# Tuning a minibinder against demethylrebeccamycin-D-glucose O-methyltransferase

The starting design is a 63-residue minibinder that rests three helices against its target, bacterial demethylrebeccamycin-D-glucose O-methyltransferase.

Starting design: SEEDKRRLMELNREANEAVAAGDKARAIEAIYQMLQILKKNEGTFFRKMPMAVHYAWQRLQLQ

Target: MRDHSAAIAGYWDAAAASFDEEPDHGLRADATRAAWAALLRSWLPAPPAEVLDAGCGTGSLSLLLAEDGHRVVGVDLSQKMIQRARAKFAAAQVEGRFLVGDAAVPPADGTSFDAVLCRHLIWTLPDPVAALREWVARLRPGGRLVLVEGRWGRSGEGSAPYADGAGGLPWQAGVGAADLAACVRPLVAGLRIEPLSDVQDLWGGAAVSDERYALIGEAGEIRG

A model of the two together, with the target as the first chain:
């Protein structure tokens, strides 16, 4: 029987090398980068704030945050992504902390944050509700949870946000805004949803036909 | 195709269950089958699914 491990590793070597070619990953176009920077400013508290970038990838959003004066901790499972993120920060001469680890359970060093940012990760997680609870637990009172997500599967196929039996991925085709809000609402004092599909600059000037949005939640003020 | 989307989601569930159970051989096989489906399909769904595969693969490497 053939060992497929080498084929899988080879696939990811190639994918990592081209990750930033996607417009909303690499942010190479000035208009796209400016659009993301403006949205991040509207979602986050004024700098300086301590921000966790959960699933930071190659650090493109982290870089925008650091350039605005935020103190950023980025977490990603991939050492290659973290190496690229560190290289971006070095080239831009900004500081940030990058950790190889599971963003769903960020390293337990006692750090609390003014905001947790997560873009396009939660739908990949086997237990997204547990991740949400963990991220909210890392927020300071009044801190913000910023989730940039979408639904790329078939329209209208959403189900209960977290059905019985949690053995597999509940949101394998992304997650609709209403379903995500149902999971987040019990964890935060307030939340709002901002549709993003029609903001073409975010997507490299392209029209998109799927649901894309940001969910912004605020942690409660009263907390131990 | 819709059949490929459904199969891909089933394989992703299987891969994550296998990783959680410590069954490396089953996880590797499921991930490999997912990659075969991804190579022959295009569209937003298939461009996003590689990140789920990546997550499963990296979790397996940490064990």
């Amino acid at each position: 029987m053939r060992d497929h491990s080498a084929a899988i590793a080879g696939y990811w070597d190639a994918a990592a090398a081209s990750f930033d070619e996607e417009p909303d990953h690499g942010l190479r176009a000035d208009a796209t980068r400016a659009a993301w920077a403006a949205l991040l400013r509207s979602w986050l508290p004024a700098p300086p704030a301590e921000v966790l970038d959960a699933g930071c990838g190659t650090g493109s959003l982290s870089l925008l945050l650091a350039e605005d004066g935020h103190r950023v901790v980025g977490v990603d499972l991939s050492q290659k992504m973290i190496q690229r993120a560190r290289a971006k920060f070095a080239a831009a001469q900004v500081e940030g902390r990058f950790l190889v680890g599971d963003a769903a359970v960020p390293p337990a060093d006692g750090t609390s944050f003014d905001a947790v940012l997560c873009r396009h990760l939660i739908w990949t997680l086997p237990d997204p509700v547990a991740a949400l609870r963990e991220w909210v637990a890392r927020l300071r009172p009044g801190g913000r949870l910023v989730l940039v997500e979408g639904r790329w599967g078939r329209s209208g196929e959403g189900s209960a946000p977290y059905a019985d039996g949690a053995g597999g991925l509940p949101w394998q085709a992304g997650v609709g805004a209403a379903d995500l809000a149902a999971c987040v609402r019990p964890l935060v004092a307030g939340l709002r949803i901002e549709p993003l599909s029609d903001v073409q600059d975010l997507w490299g000037g392209a029209a998109v036909s799927d649901e894309r949005y940001a969910l912004i939640g605020e942690a409660g003020e009263i907390r131990g | 195709s819709e059949e490929d989307k459904r199969r891909l989601m089933e394989l992703n569930r299987e891969a994550n269950e296998a990783v959680a159970a410590g069954d490396k051989a089953r996880a590797i096989e499921a991930i490999y089958q997912m990659l075969q489906i991804l190579k022959k399909n295009e569209g937003t769904f298939f461009r996003k699914m590689p990140m789920a595969v990546h997550y499963a693969w990296q979790r397996l490497q940490l064990q």

Binder helix 1 follows the target loop around Gln172, and helix 2 meets the target helix bearing His4, Ile8 and Tyr11. Helix 3 lies among target Trp12, Leu77, Trp123 and Trp152. All structures and effects here are computed predictions, so real binding may differ. Each step is compared with the current lead, initially the starting design.

## Step 1: P50K

What happens when lysine replaces Pro50 in binder helix 3?

Result: The variant ranks higher and becomes the current lead. Proline rests against target Trp12, whereas lysine only grazes Tyr11 and Trp12. Elsewhere, binder Arg13 gains hydrogen bonds to the backbone of target Gly168 and Leu169. Proline cannot donate a backbone hydrogen bond, so its removal may help the helix settle.

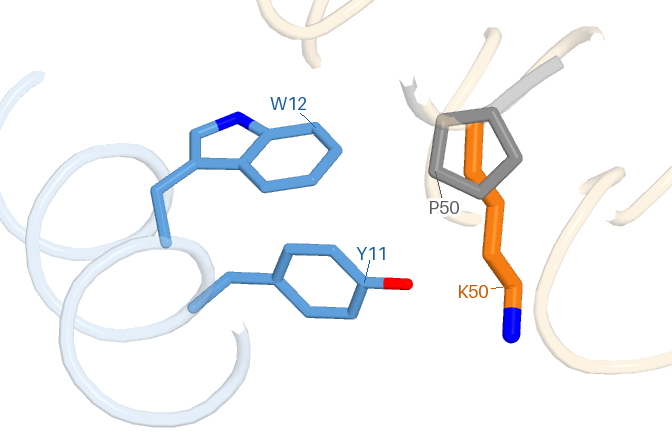
P50K beside target Tyr11 and Trp12, with the old side chain gray, the new one orange and target residues blue. These views use one predicted model apiece and draw its polar contacts as dashes; the text goes by what most predictions agree on, which may be fewer bonds.

## Step 2: K48E and Q58M

How do glutamate at 48 and methionine at 58 fare in helix 3?

Result: The ranking hardly moves, and the current lead stays. Glu48 keeps target Trp152 but loses lysine's contact with Trp123 and hydrogen bond to His120. Met58 touches target Leu77 and Ser78, as glutamine does. A new salt bridge from binder Arg47 to target Asp24 may help offset the losses.

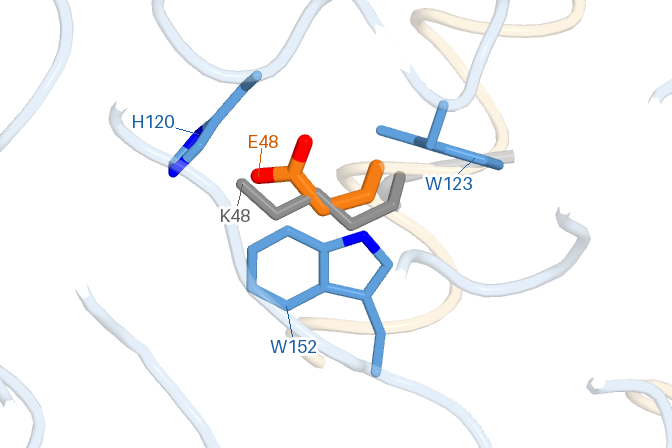
K48E with target His120, Trp123 and Trp152.

## Step 3: T44D

What follows when Thr44 in binder helix 3 becomes aspartate?

Result: The change is predicted to weaken binding and is dropped. Threonine lies against target Trp152. Aspartate trades that contact for a salt bridge with target Arg212, but also sits near Asp210. Repulsion between the acids and the lost packing plausibly outweigh the new pairing.

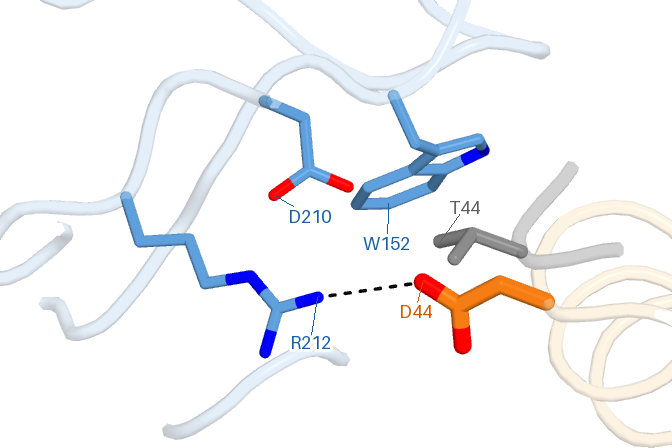
T44D with target Trp152, Asp210 and Arg212.

## Step 4: H54F and Q58I

How does helix 3 respond when binder His54 and Gln58 turn hydrophobic?

Result: The pair underperforms badly in silico and is discarded. In the current lead, His54 touches target Trp12, and Gln58 meets target Leu77 and Ser78. The variant cannot be placed reliably, so its contacts offer no explanation, and neither change can be blamed alone.

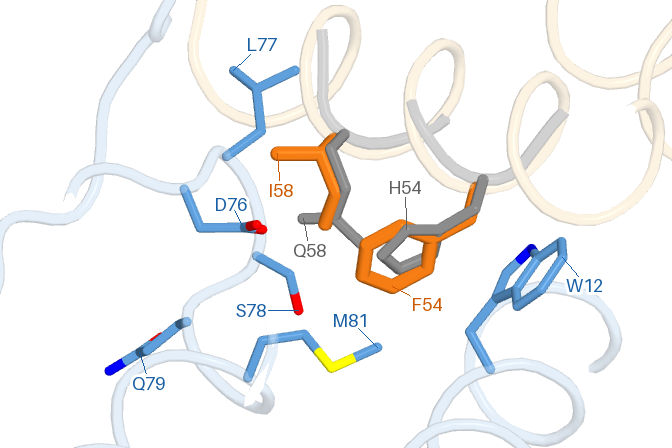
H54F and Q58I laid onto the earlier design's pose, near target Trp12, Leu77 and Ser78.

## Step 5: R47K and W57V

What comes of lysine at 47 and valine at 57, both in helix 3?

Result: This variant ranks lower and is set aside. Lys47 forms a salt bridge with target Glu22, which arginine only brushes. Binder Trp57 spans target Ser5, Ile8, Ala9 and Trp12, while valine reaches just Ile8 and Trp12. Reduced coverage is a likely cause, though the changes are not tested separately.

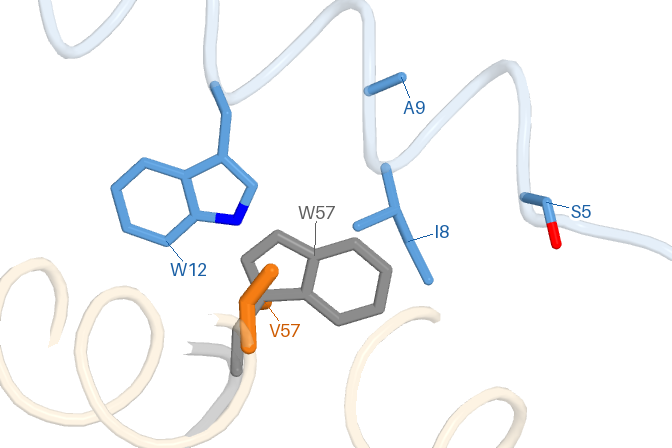
W57V with target Ser5, Ile8, Ala9 and Trp12.

## Step 6: L62A

What does alanine do in place of binder Leu62, near the end of helix 3?

Result: It outperforms leucine in silico and is carried forward. Leucine touches target Leu77, while alanine has no lasting partner. Elsewhere, binder Phe45 and Met49 gain contacts with target Gly153 and Trp123 respectively, but helix 1 loses hydrogen bonds. This mixed picture does not clearly explain the gain.

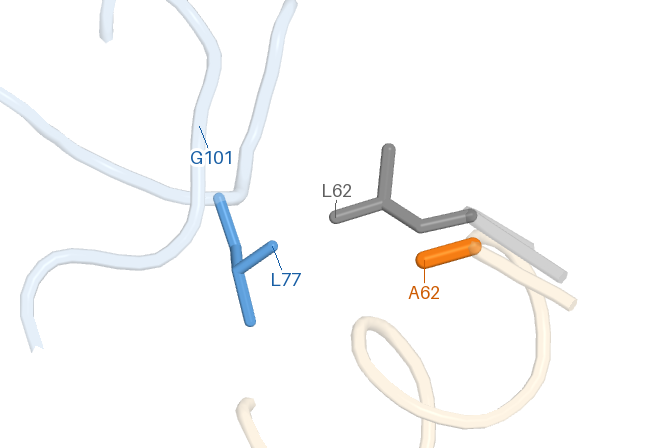
L62A with target Leu77 and Gly101.

## Step 7: M34A and L35I

How do alanine at 34 and isoleucine at 35 fare in helix 2?

Result: Together they are predicted to strengthen binding, and both join the current lead. Position 34 has no consistent target contact either way, and Ile35 meets target Ile8, Tyr11 and Trp12 just as leucine does. Binder Met9 and Asn12 regain hydrogen bonds to target Gln172. A subtle reseating is possible, but neither change can take sole credit.

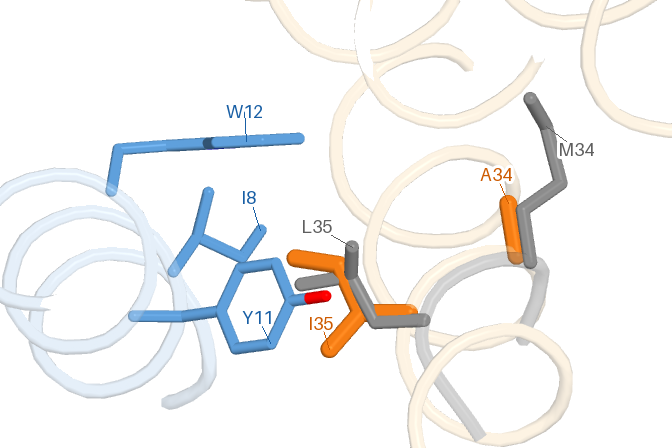
L35I and M34A with target Ile8, Tyr11 and Trp12.

## Step 8: K48Y and Y55R

What if helix 3 takes tyrosine at 48 and arginine at 55?

Result: The variant ranks about level and is not kept. Tyr48 retains lysine's neighbors but not its hydrogen bond to target His120. Arg55 gives up tyrosine's contacts with target Asp76 and Leu77, keeps Leu121 and Thr124, and hydrogen-bonds to the His120 backbone. These exchanges may roughly balance.

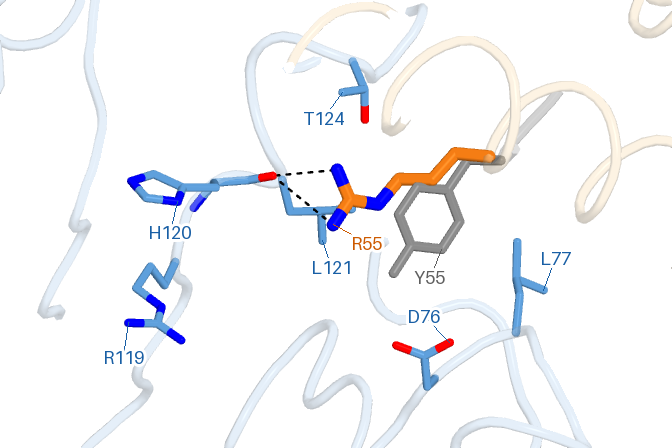
Y55R with target Asp76, Leu77, His120, Leu121 and Thr124.

## Step 9: K50P

What happens when proline returns to binder position 50?

Result: The design ranks far lower, so lysine stays. In the current lead, Lys50 lies against target Tyr11 and Trp12. Proline touches only Trp12, and binder Lys48 loses its hydrogen bond to target His120. This agrees with step 1 and suggests that proline distorts this part of helix 3.

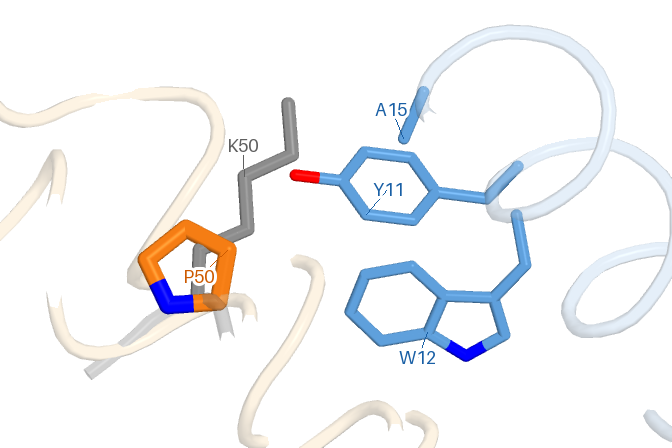
K50P with target Tyr11, Trp12 and Ala15.

## Step 10: M9H and I31Y

How do histidine at 9 in helix 1 and tyrosine at 31 in helix 2 perform?

Result: Predicted binding weakens sharply, and both are dropped. Binder Met9 touches target Glu157 and Gln172, with a backbone hydrogen bond to the latter; histidine meets Tyr162 instead. Binder Ile31 nestles against target Ile8, which tyrosine scarcely reaches. Either ring, or both, may fit poorly.

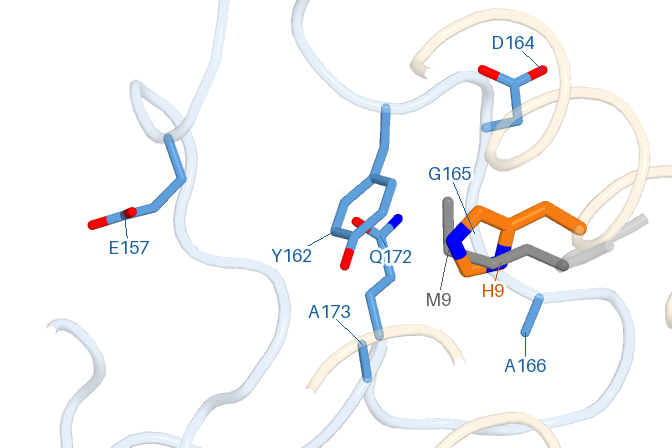
M9H with target Glu157, Tyr162 and Gln172.

## Step 11: K48A

What is the effect of trimming binder Lys48 to alanine?

Result: Predicted binding is about the same, and the current lead stands. Alanine loses the hydrogen bond to target His120 but still touches Trp123 and Trp152, adding Ala173 and a backbone hydrogen bond to Trp123. Lysine's length and charge appear dispensable.

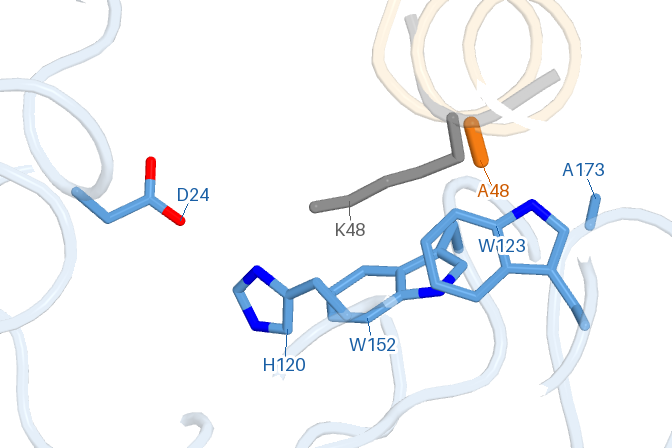
K48A with target His120, Trp123, Trp152 and Ala173.

## Step 12: K48Y

How does tyrosine at binder position 48 do alone?

Result: It roughly ties in silico and is not adopted. The ring lies against target His120, Trp123 and Trp152, perhaps making up for lysine's hydrogen bond with packing. Read alongside step 8, this suggests that Y55R is also roughly neutral.

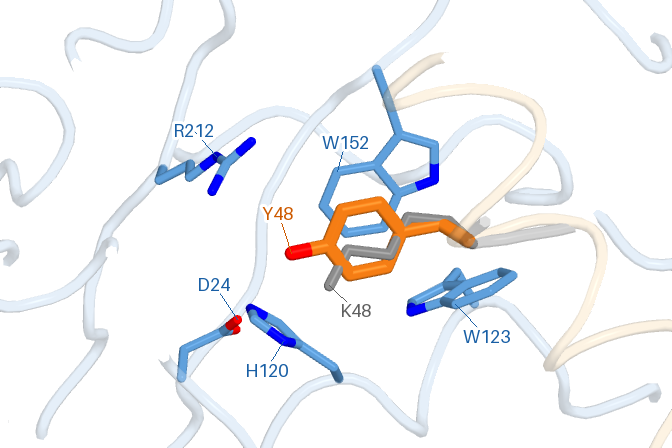
K48Y with target His120, Trp123 and Trp152.

## Step 13: E2Y

What if Glu2, at the start of binder helix 1, becomes tyrosine?

Result: The ranking holds about steady, so glutamate remains. It forms a salt bridge with target Arg154 but sits near the like-charged Glu157. Tyrosine simply rests against Glu157. Removing an attraction and a repulsion together may cancel out.

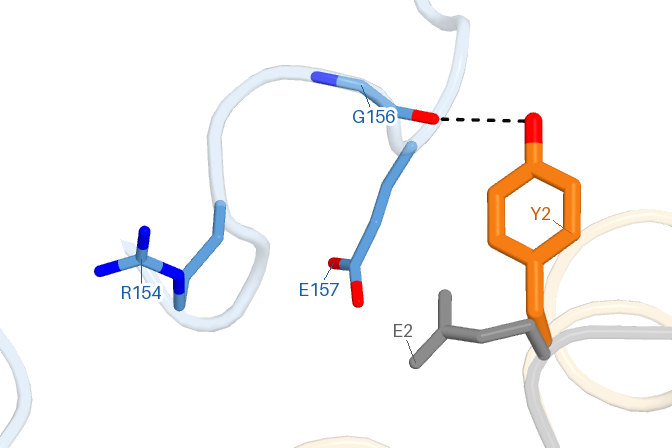
E2Y with target Arg154, Gly156 and Glu157.

## Step 14: I28W

How does tryptophan fare in place of Ile28 in binder helix 2?

Result: It underperforms by a wide margin in silico and is rejected. Isoleucine touches target His4, whereas tryptophan reaches Ser5 and Ile8. Binder Trp57 loses target Ser5, and binder Met51 loses target Phe19, so the bulky ring may nudge helix 3 out of position.

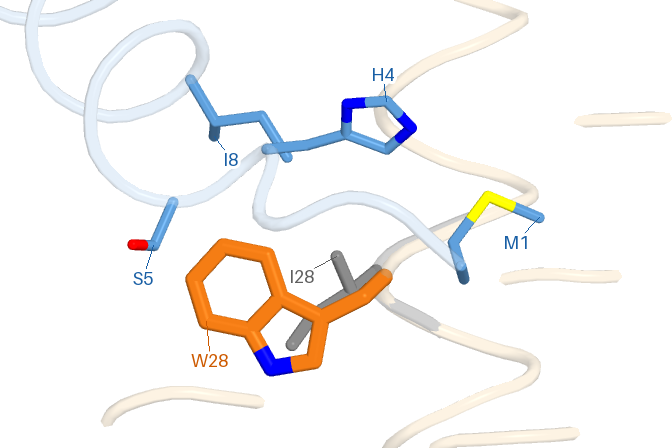
I28W with target His4, Ser5 and Ile8.

## Step 15: K48N

What does asparagine do at binder position 48?

Result: It ranks about even with lysine, leaving the current lead in place. Asparagine keeps target Trp123 and Trp152, and a backbone hydrogen bond to Trp123 replaces the bond to His120. As with alanine, the exchange appears to cost little.

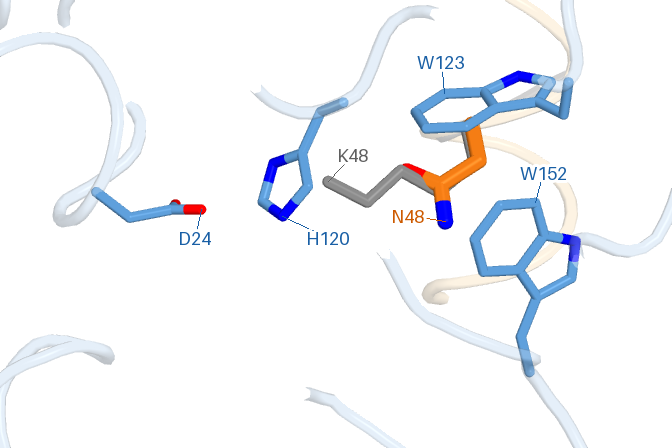
K48N with target His120, Trp123 and Trp152.

## The final design

The best design overall comes from step 7. It carries M34A, L35I, P50K and L62A, and ranks far higher than the start.

Final design: SEEDKRRLMELNREANEAVAAGDKARAIEAIYQAIQILKKNEGTFFRKMKMAVHYAWQRLQAQ

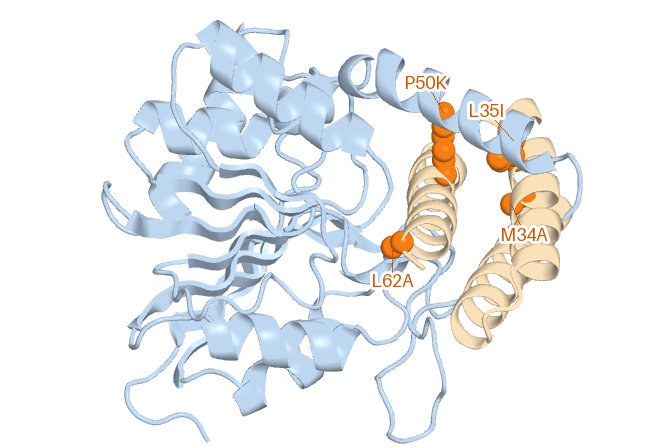
The final complex, with the target pale blue, the binder pale orange and side chains that differ from the start as orange spheres.

## What this target wants

The predictions favor hydrophobic cover for the target helix running from His4 to Trp12: compact isoleucines at binder positions 28, 31 and 35, and a broad tryptophan at 57. Nearby, position 50 does better with helix-compatible lysine than with proline. Binder Met9, Asn12 and Arg13 hold the target loop around Gln172 through packing and hydrogen bonds, while binder His54 and Gln58 meet target Trp12, Leu77 and Ser78.

Alanine suffices at binder positions 34 and 62. Position 48 accepts small, polar, charged or aromatic side chains, and positions 2 and 55 show some latitude. The predictions disfavor proline at 50, tryptophan at 28 and aspartate at 44, close to target Asp210. They also count against H54F with Q58I, R47K with W57V, and M9H with I31Y, although these are judged only as pairs.